# Fitting a nanobody to an acidic protein surface

An acidic surface poses a chemical problem: its carboxylates are comfortable in water, and a binder that covers them must replace that water with suitable partners. This site, on a glyoxalase/fosfomycin resistance/dioxygenase domain-containing protein from Gammaproteobacteria, mixes aspartates and glutamates with hydrophobic and basic residues across helices, strands and loops.

Target sequence: MSDWEAVPVLAALDLNELVDFYTNKLGFHCDNIVPNEYAIISRGEAEIHFWACNDQYIAEHTSCYIFVKEIQSVFQELQAQTEVSPLTETSWGMLEFHLIDPSGNLLKFGQPV

Starting nanobody (VHH): QVQLVESGGALVQPGGSLRLSCAASGFTFSLSNMRWYRQAPGKEREWVAGITSYRSTTSYEDSVKGRFTISRDDARNTVYLQMNSLKPEDTAVYYCAKRSLEDDSFDAYYWGQGTQVTVSS

Every binding outcome here is computed from a predicted structure, and nothing is measured. Numbering is sequential along each chain, with no antibody scheme. Each round mutates the current lead, the best design so far, in its binding loops CDR1, CDR2 and CDR3.

## Round 1

We begin with S to P at position 32 in CDR1 and R to W at position 99 in CDR3. Binder S32 hydrogen-bonds to target E83, while R99 bonds to the backbone of target E60 and G104 and rests against I100.

Swapping these in is predicted to leave a far weaker binder, so the starting design stays. No reliable pose emerges. Neither new side chain can reproduce the old hydrogen bonding, and either could be responsible.

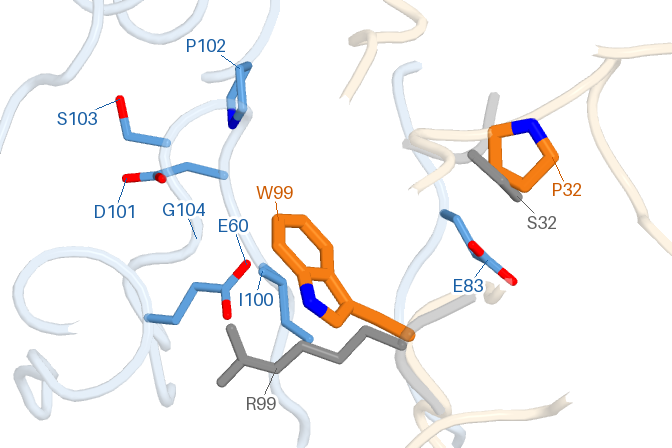
R to W at 99 and S to P at 32 near target E60, E83 and I100, with old side chains gray, new ones orange and target residues blue. Throughout, dashed lines are the polar contacts of just the one model drawn; some don't hold up in repeat predictions, and the text doesn't count them.

## Round 2

Next come R to Y at position 35 in CDR1 and, in CDR3, F to L at 106 and D to G at 107. Binder R35 forms a salt bridge with target E60, F106 covers target H61, T62, S63 and L106, and D107 hydrogen-bonds to target H61.

Predicted binding moves upward, making this the current lead. Binder L106 still meets target H61 and L106, Y35 and G107 only graze the surface, and binder Y109 settles against target E60. The mutated residues lose contacts, so the gain has no obvious explanation, though smaller side chains may let CDR3 sit more comfortably.

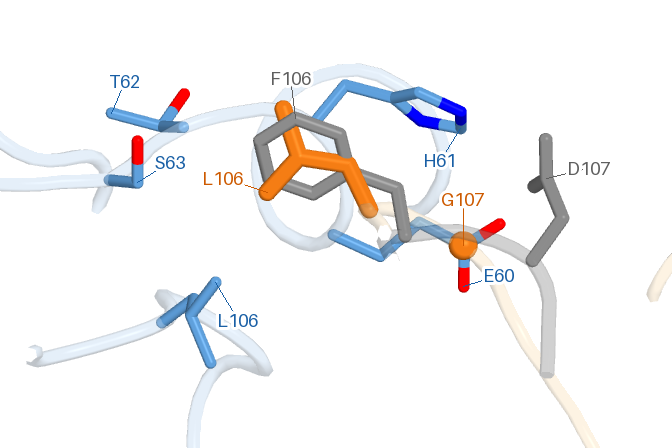
F to L at 106 and D to G at 107, beside target E60, H61 and L106.

## Round 3

The mutations are F to M at position 27 in CDR1 and T to D at 57 in CDR2. Binder F27 only brushes target E83, whereas T57 lies against target D14 and E17, hydrogen-bonding to the latter.

Relative to the current lead, modelled binding deteriorates sharply, and both are dropped. M27 finds no lasting contact, and D57 puts a negative charge beside target D14 and E17. Repulsion is the likely cost.

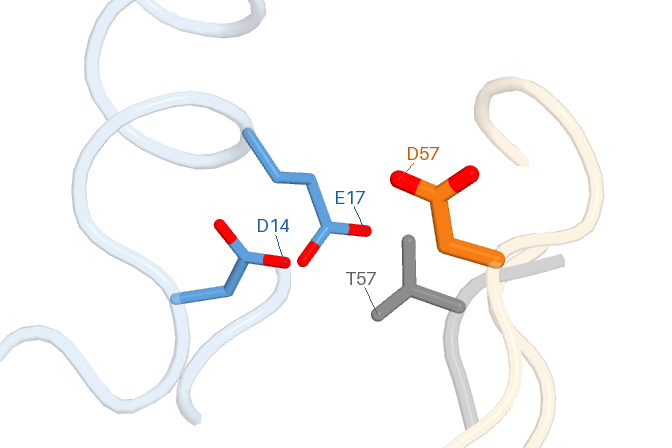
T to D at 57, beside target D14 and E17.

## Round 4

Now consider Y to V at position 54 in CDR2 and S to R at 100 in CDR3. Binder Y54 spans target D20, F21 and K25, hydrogen-bonding to N24 and the D20 backbone. S100 skims target I100.

Predicted affinity is far down, so the current lead stands. V54 touches target F21 and P102 without those hydrogen bonds, and R100 remains marginal. Valine is probably too short and nonpolar to replace tyrosine along this helix.

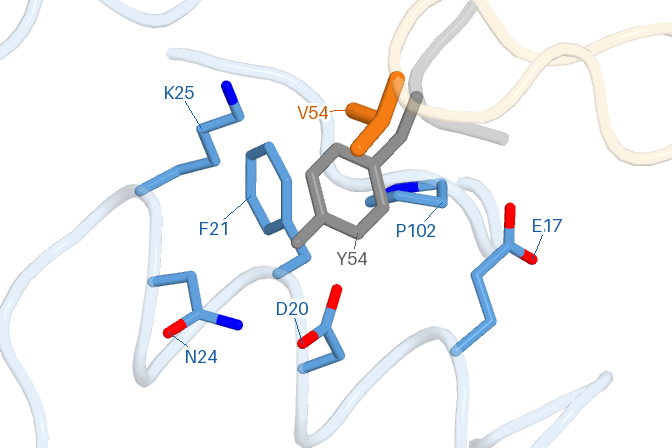
Y to V at 54, with target D20, F21, K25 and P102.

## Round 5

This round combines F to Y at position 27, Y to F at 35, Y to L at 54 and S to D at 59 in CDR2. Binder Y54 lies along the target helix, while F27 grazes target E83, and Y35 and S59 graze target Q56.

Computed target engagement is greatly reduced, and the set is discarded. L54 reaches target F21 and K25 but makes no hydrogen bond, and the other new residues contribute little contact. Losing the tyrosine at 54 is again a plausible cause, though it is not isolated.

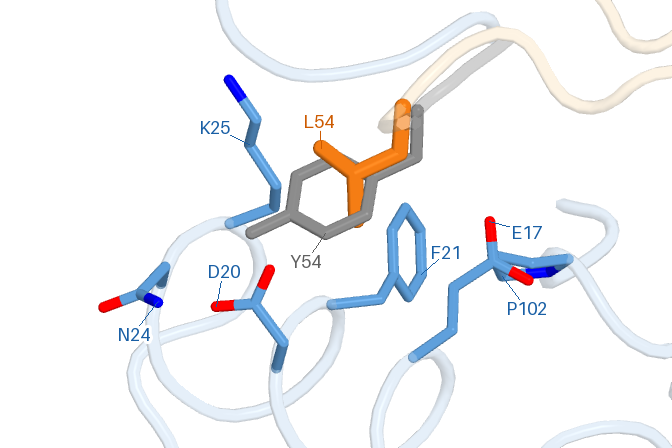
Y to L at 54, with target D20, F21, N24 and K25.

## Round 6

Here we have L to F at position 31 in CDR1 and S to G at 56 in CDR2. Binder L31 rests on target T82 and E83, and S56 has no stable partner.

The predicted change in binding is an increase, and both mutations enter the current lead. F31 extends its reach to target Q81, while G56 just brushes target E17. The broader ring may cover this loop better, outweighing hydrogen bonds lost by binder S32 and Y54, although glycine could also help.

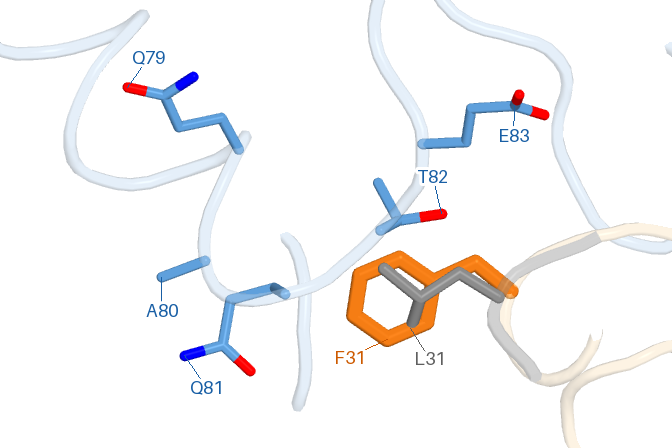
L to F at 31, beside target Q81, T82 and E83.

## Round 7

The mutations are N to W at position 33 in CDR1, Y to I at 54, T to K at 57 and L to F at 106. Binder N33 hydrogen-bonds to the backbone of target D101 and P102. Y54 bonds to target D20, T57 bonds to target E17, and the leucine touches target H61 and L106.

Swapping these in is expected to give a much weaker binder, and none is kept. There is no trustworthy pose to interpret, but tryptophan may be too bulky where asparagine approaches the target backbone.

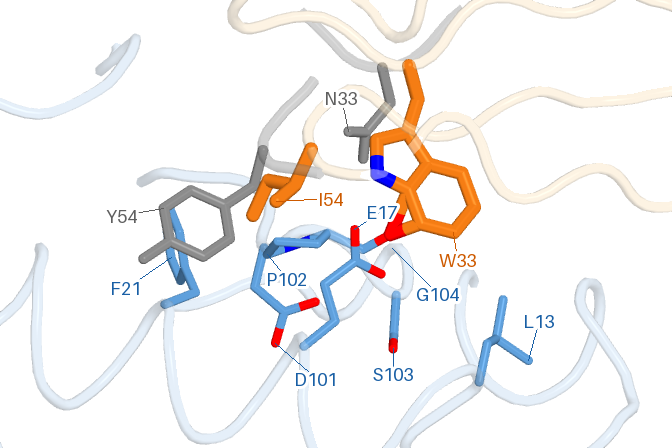
N to W at 33 and Y to I at 54, with target F21, D101 and P102.

## Round 8

Next are N to R at position 33, Y to D at 54, R to K at 55 and Y to D at 109 in CDR3. Binder N33 holds the target backbone at D101 and P102, and Y54 bonds to target D20. R55 contacts target E17 and pairs with D20, while Y109 bonds to target E60.

Predicted binding heads steeply downward, leaving the current lead unchanged. No dependable pose forms, perhaps because both aspartates replace residues that faced target carboxylates.

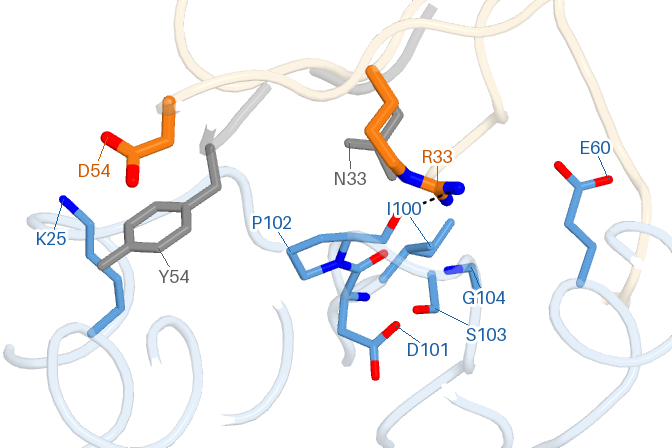
N to R at 33 and Y to D at 54, with target K25, E60, D101 and P102.

## Round 9

The reversions Y to R at position 35, G to S at 56 and G to D at 107 accompany Y to I at 109. In the current lead, both tyrosines press against and hydrogen-bond to target E60, while the glycines scarcely touch the target.

Against that lead, computed binding deteriorates badly, and the variant is set aside. R35 regains its salt bridge to target E60, but S56 stays peripheral, and D107 and I109 make no steady contact. A salt bridge apparently cannot replace the paired tyrosines here.

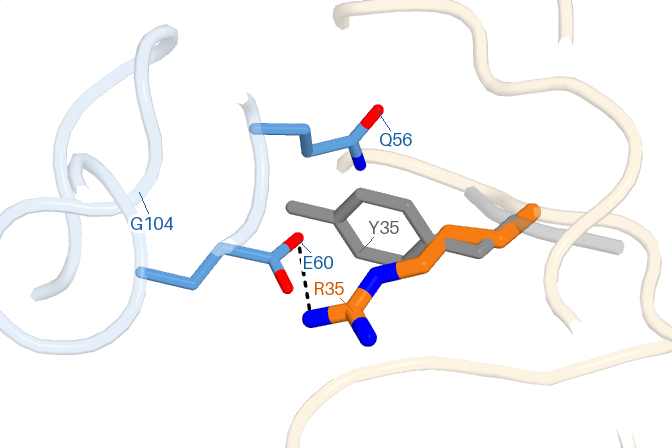
Y to R at 35, with target Q56, E60 and G104.

## Round 10

This round pairs G to A at position 56 with K to N at 98 in CDR3. Binder G56 skims target E17, and K98 forms a salt bridge with target E83.

Expected affinity is far down, so neither is retained. The pose becomes uncertain. Short, neutral asparagine cannot supply the charge pair, a likely cost, though alanine might also strain CDR2.

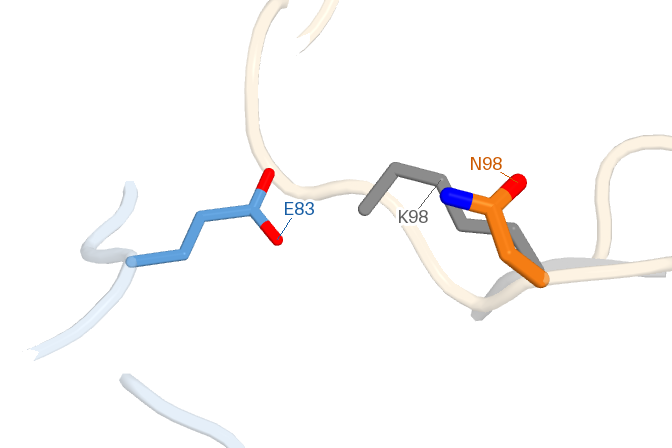
K to N at 98, beside target E83.

## Round 11

CDR3 receives L to R at position 106 and G to D at 107. The binder's leucine sits against target H61 and L106, and its glycine grazes target E60 and H61.

Modelled engagement is strongly reduced, and the current lead stays. Both new residues contact target H61, D107 through a hydrogen bond, but contact with target L106 disappears. That hydrophobic contact may be worth more than the added bond.

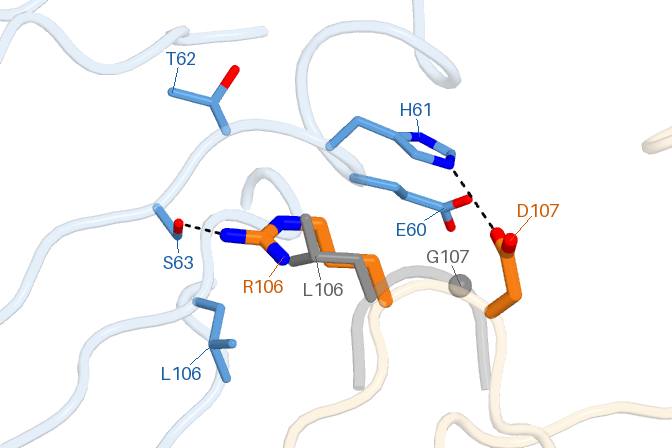
L to R at 106 and G to D at 107, with target E60, H61 and L106.

## Round 12

Now take N to Y at position 33 and T to H at 57. Binder N33 bonds to the backbone of target D101 and P102, while T57 touches target D14 and bonds to E17.

The computed change is a large decrease in binding, and both are dropped. Y33 keeps the same neighbours without the backbone bonds. H57 bonds to target D14 instead, and binder R55 loses its hold on target E17. Larger rings seem to disturb a closely fitted polar network.

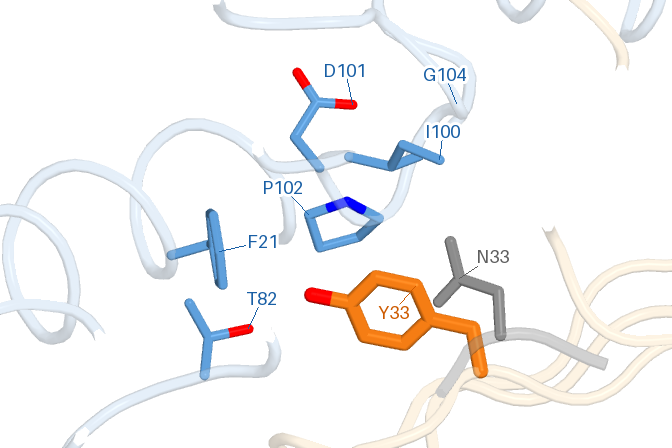
N to Y at 33, with target I100, D101 and P102.

## Round 13

CDR2 takes S to G at position 53 and R to K at 55, while CDR3 takes S to D at 100 and E to S at 102. Binder R55 contacts target E17 and forms a salt bridge with D20. The others have little or no target contact.

Swapping these in is predicted to make a stronger binder, which becomes the current lead. K55 preserves the salt bridge and its backbone's bond to target E17, and binder S32 regains its bond to target E83. G53, D100 and S102 have no steady partners, so the contacts explain little of the gain.

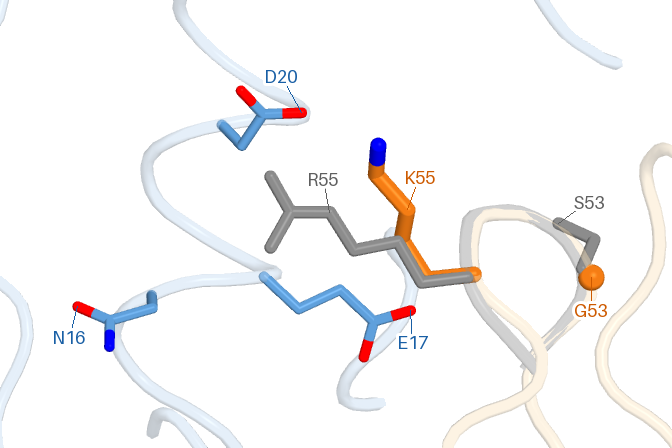
R to K at 55 and S to G at 53, with target N16, E17 and D20.

## Round 14

The mutations are F to L at position 31 and K to G at 55. Binder F31 covers target Q81, T82 and E83, and K55 engages target E17 and D20.

Predicted binding turns sharply downward, so the current lead holds. L31 retains only target T82, and G55 gives up the salt bridge. Both losses plausibly contribute.

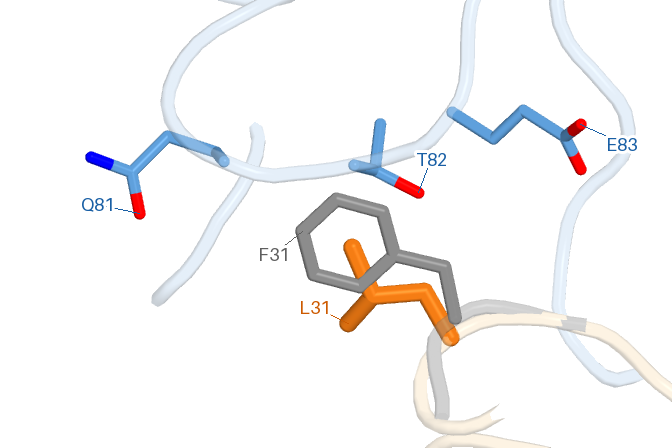
F to L at 31, beside target Q81, T82 and E83.

## Round 15

Next come S to D at position 32 and D to S at 104 in CDR3. Binder S32 bonds to target E83. D104 lies against target H98 and forms a salt bridge with K108, close to acidic E96.

Relative to the current lead, expected binding deteriorates greatly, and neither is adopted. D32 crowds target E83 with like charge, and binder K98 loses its salt bridge there. S104 keeps only target H98. Broken charge pairs probably outweigh any relief near target E96.

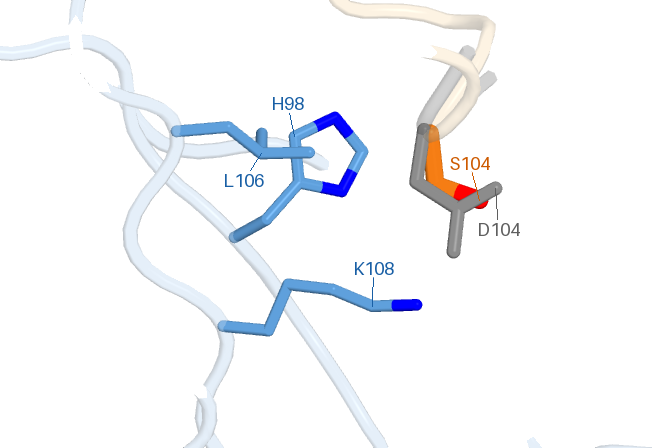
D to S at 104, with target H98, L106 and K108.

## Round 16

Here T to H at position 57 joins R to V at 99. Binder T57 contacts target D14 and E17, while R99 pairs with target E60, touches I100 and bonds to the G104 backbone.

Computed affinity is far down, and the pair is discarded. No convincing pose remains. Valine lacks arginine's reach and charge, but histidine also featured in round 12's loss, so either may matter.

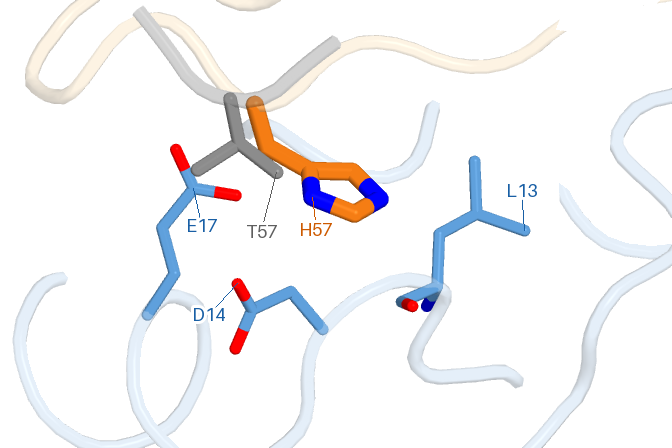
T to H at 57, with target L13, D14 and E17.

## Round 17

This round brings F to Q at position 31, T to K at 57, K to Y at 98 and Y to T at 109. On the target, the old residues respectively engage Q81 through E83, D14 and E17, E83, and E60.

Predicted engagement is severely reduced, and the current lead is retained. The variant cannot be placed with confidence, possibly because several separate footholds are disturbed at once.

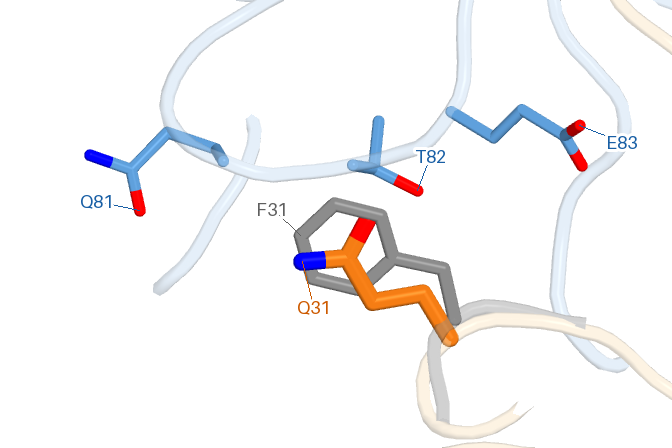
F to Q at 31, with the variant laid onto the earlier design's pose beside target Q81, T82 and E83.

## Round 18

The mutations are F to N at position 31, T to R at 57 and L to K at 106. Binder F31 covers target Q81 through E83, T57 bonds to target E17, and the leucine meets target H61 and L106.

The modelled change is a large decrease in binding, so none carries forward. N31 misses target Q81, and K106 misses target L106. R57 touches target D14 and E17 without a salt bridge, and binder T52 loses its bond to E17. Positive charge alone seems a poor substitute for fit.

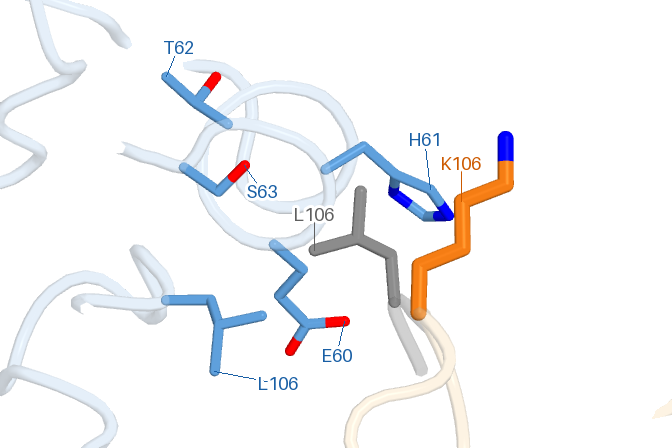
L to K at 106, with target E60, H61 and L106.

## What this target wants

The best design comes from round 13 and is predicted to bind far better than the start. It combines the mutations of rounds 2, 6 and 13.

Final sequence: QVQLVESGGALVQPGGSLRLSCAASGFTFSFSNMYWYRQAPGKEREWVAGITGYKGTTSYEDSVKGRFTISRDDARNTVYLQMNSLKPEDTAVYYCAKRDLSDDSLGAYYWGQGTQVTVSS

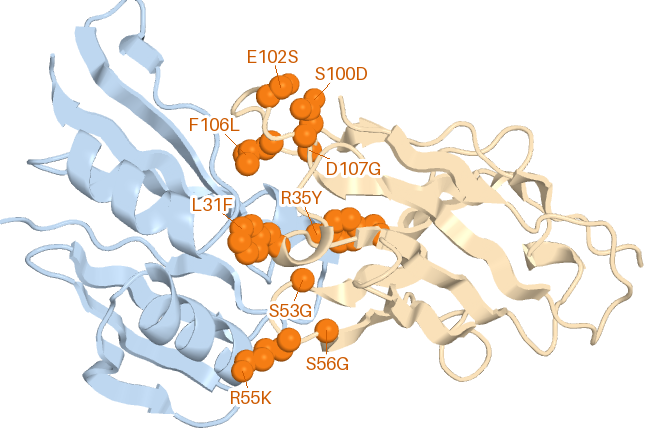
The final complex, with the target pale blue, the binder pale orange and side chains that differ from the start as orange spheres.

Because mutations always came in groups, individual preferences are inferences. The predictions favor well-placed partners for the target's acids: binder K55, K98 and R99 form salt bridges with target D20, E83 and E60, respectively. Binder D104 supplies the reverse pairing with target K108. Compact polar residues suit the close approaches, with S32 at target E83, N33 at the target's D101 and P102 backbone, and T52 and T57 at target E17.

The predictions also favor rings across the broader patches: F31 on target Q81 through E83, Y54 along target D20, F21 and K25, and Y35 and Y109 around target E60. Leucines provide hydrophobic contact, with binder L106 against target L106, and the unmutated binder L101 against target V84, L99 and I100.

They disfavor acidic residues facing target carboxylates, as at binder positions 32 and 57, along with bulky replacements at 33 or 57, positive charge at 106, and removal of the rings or salt bridges that carry the interface.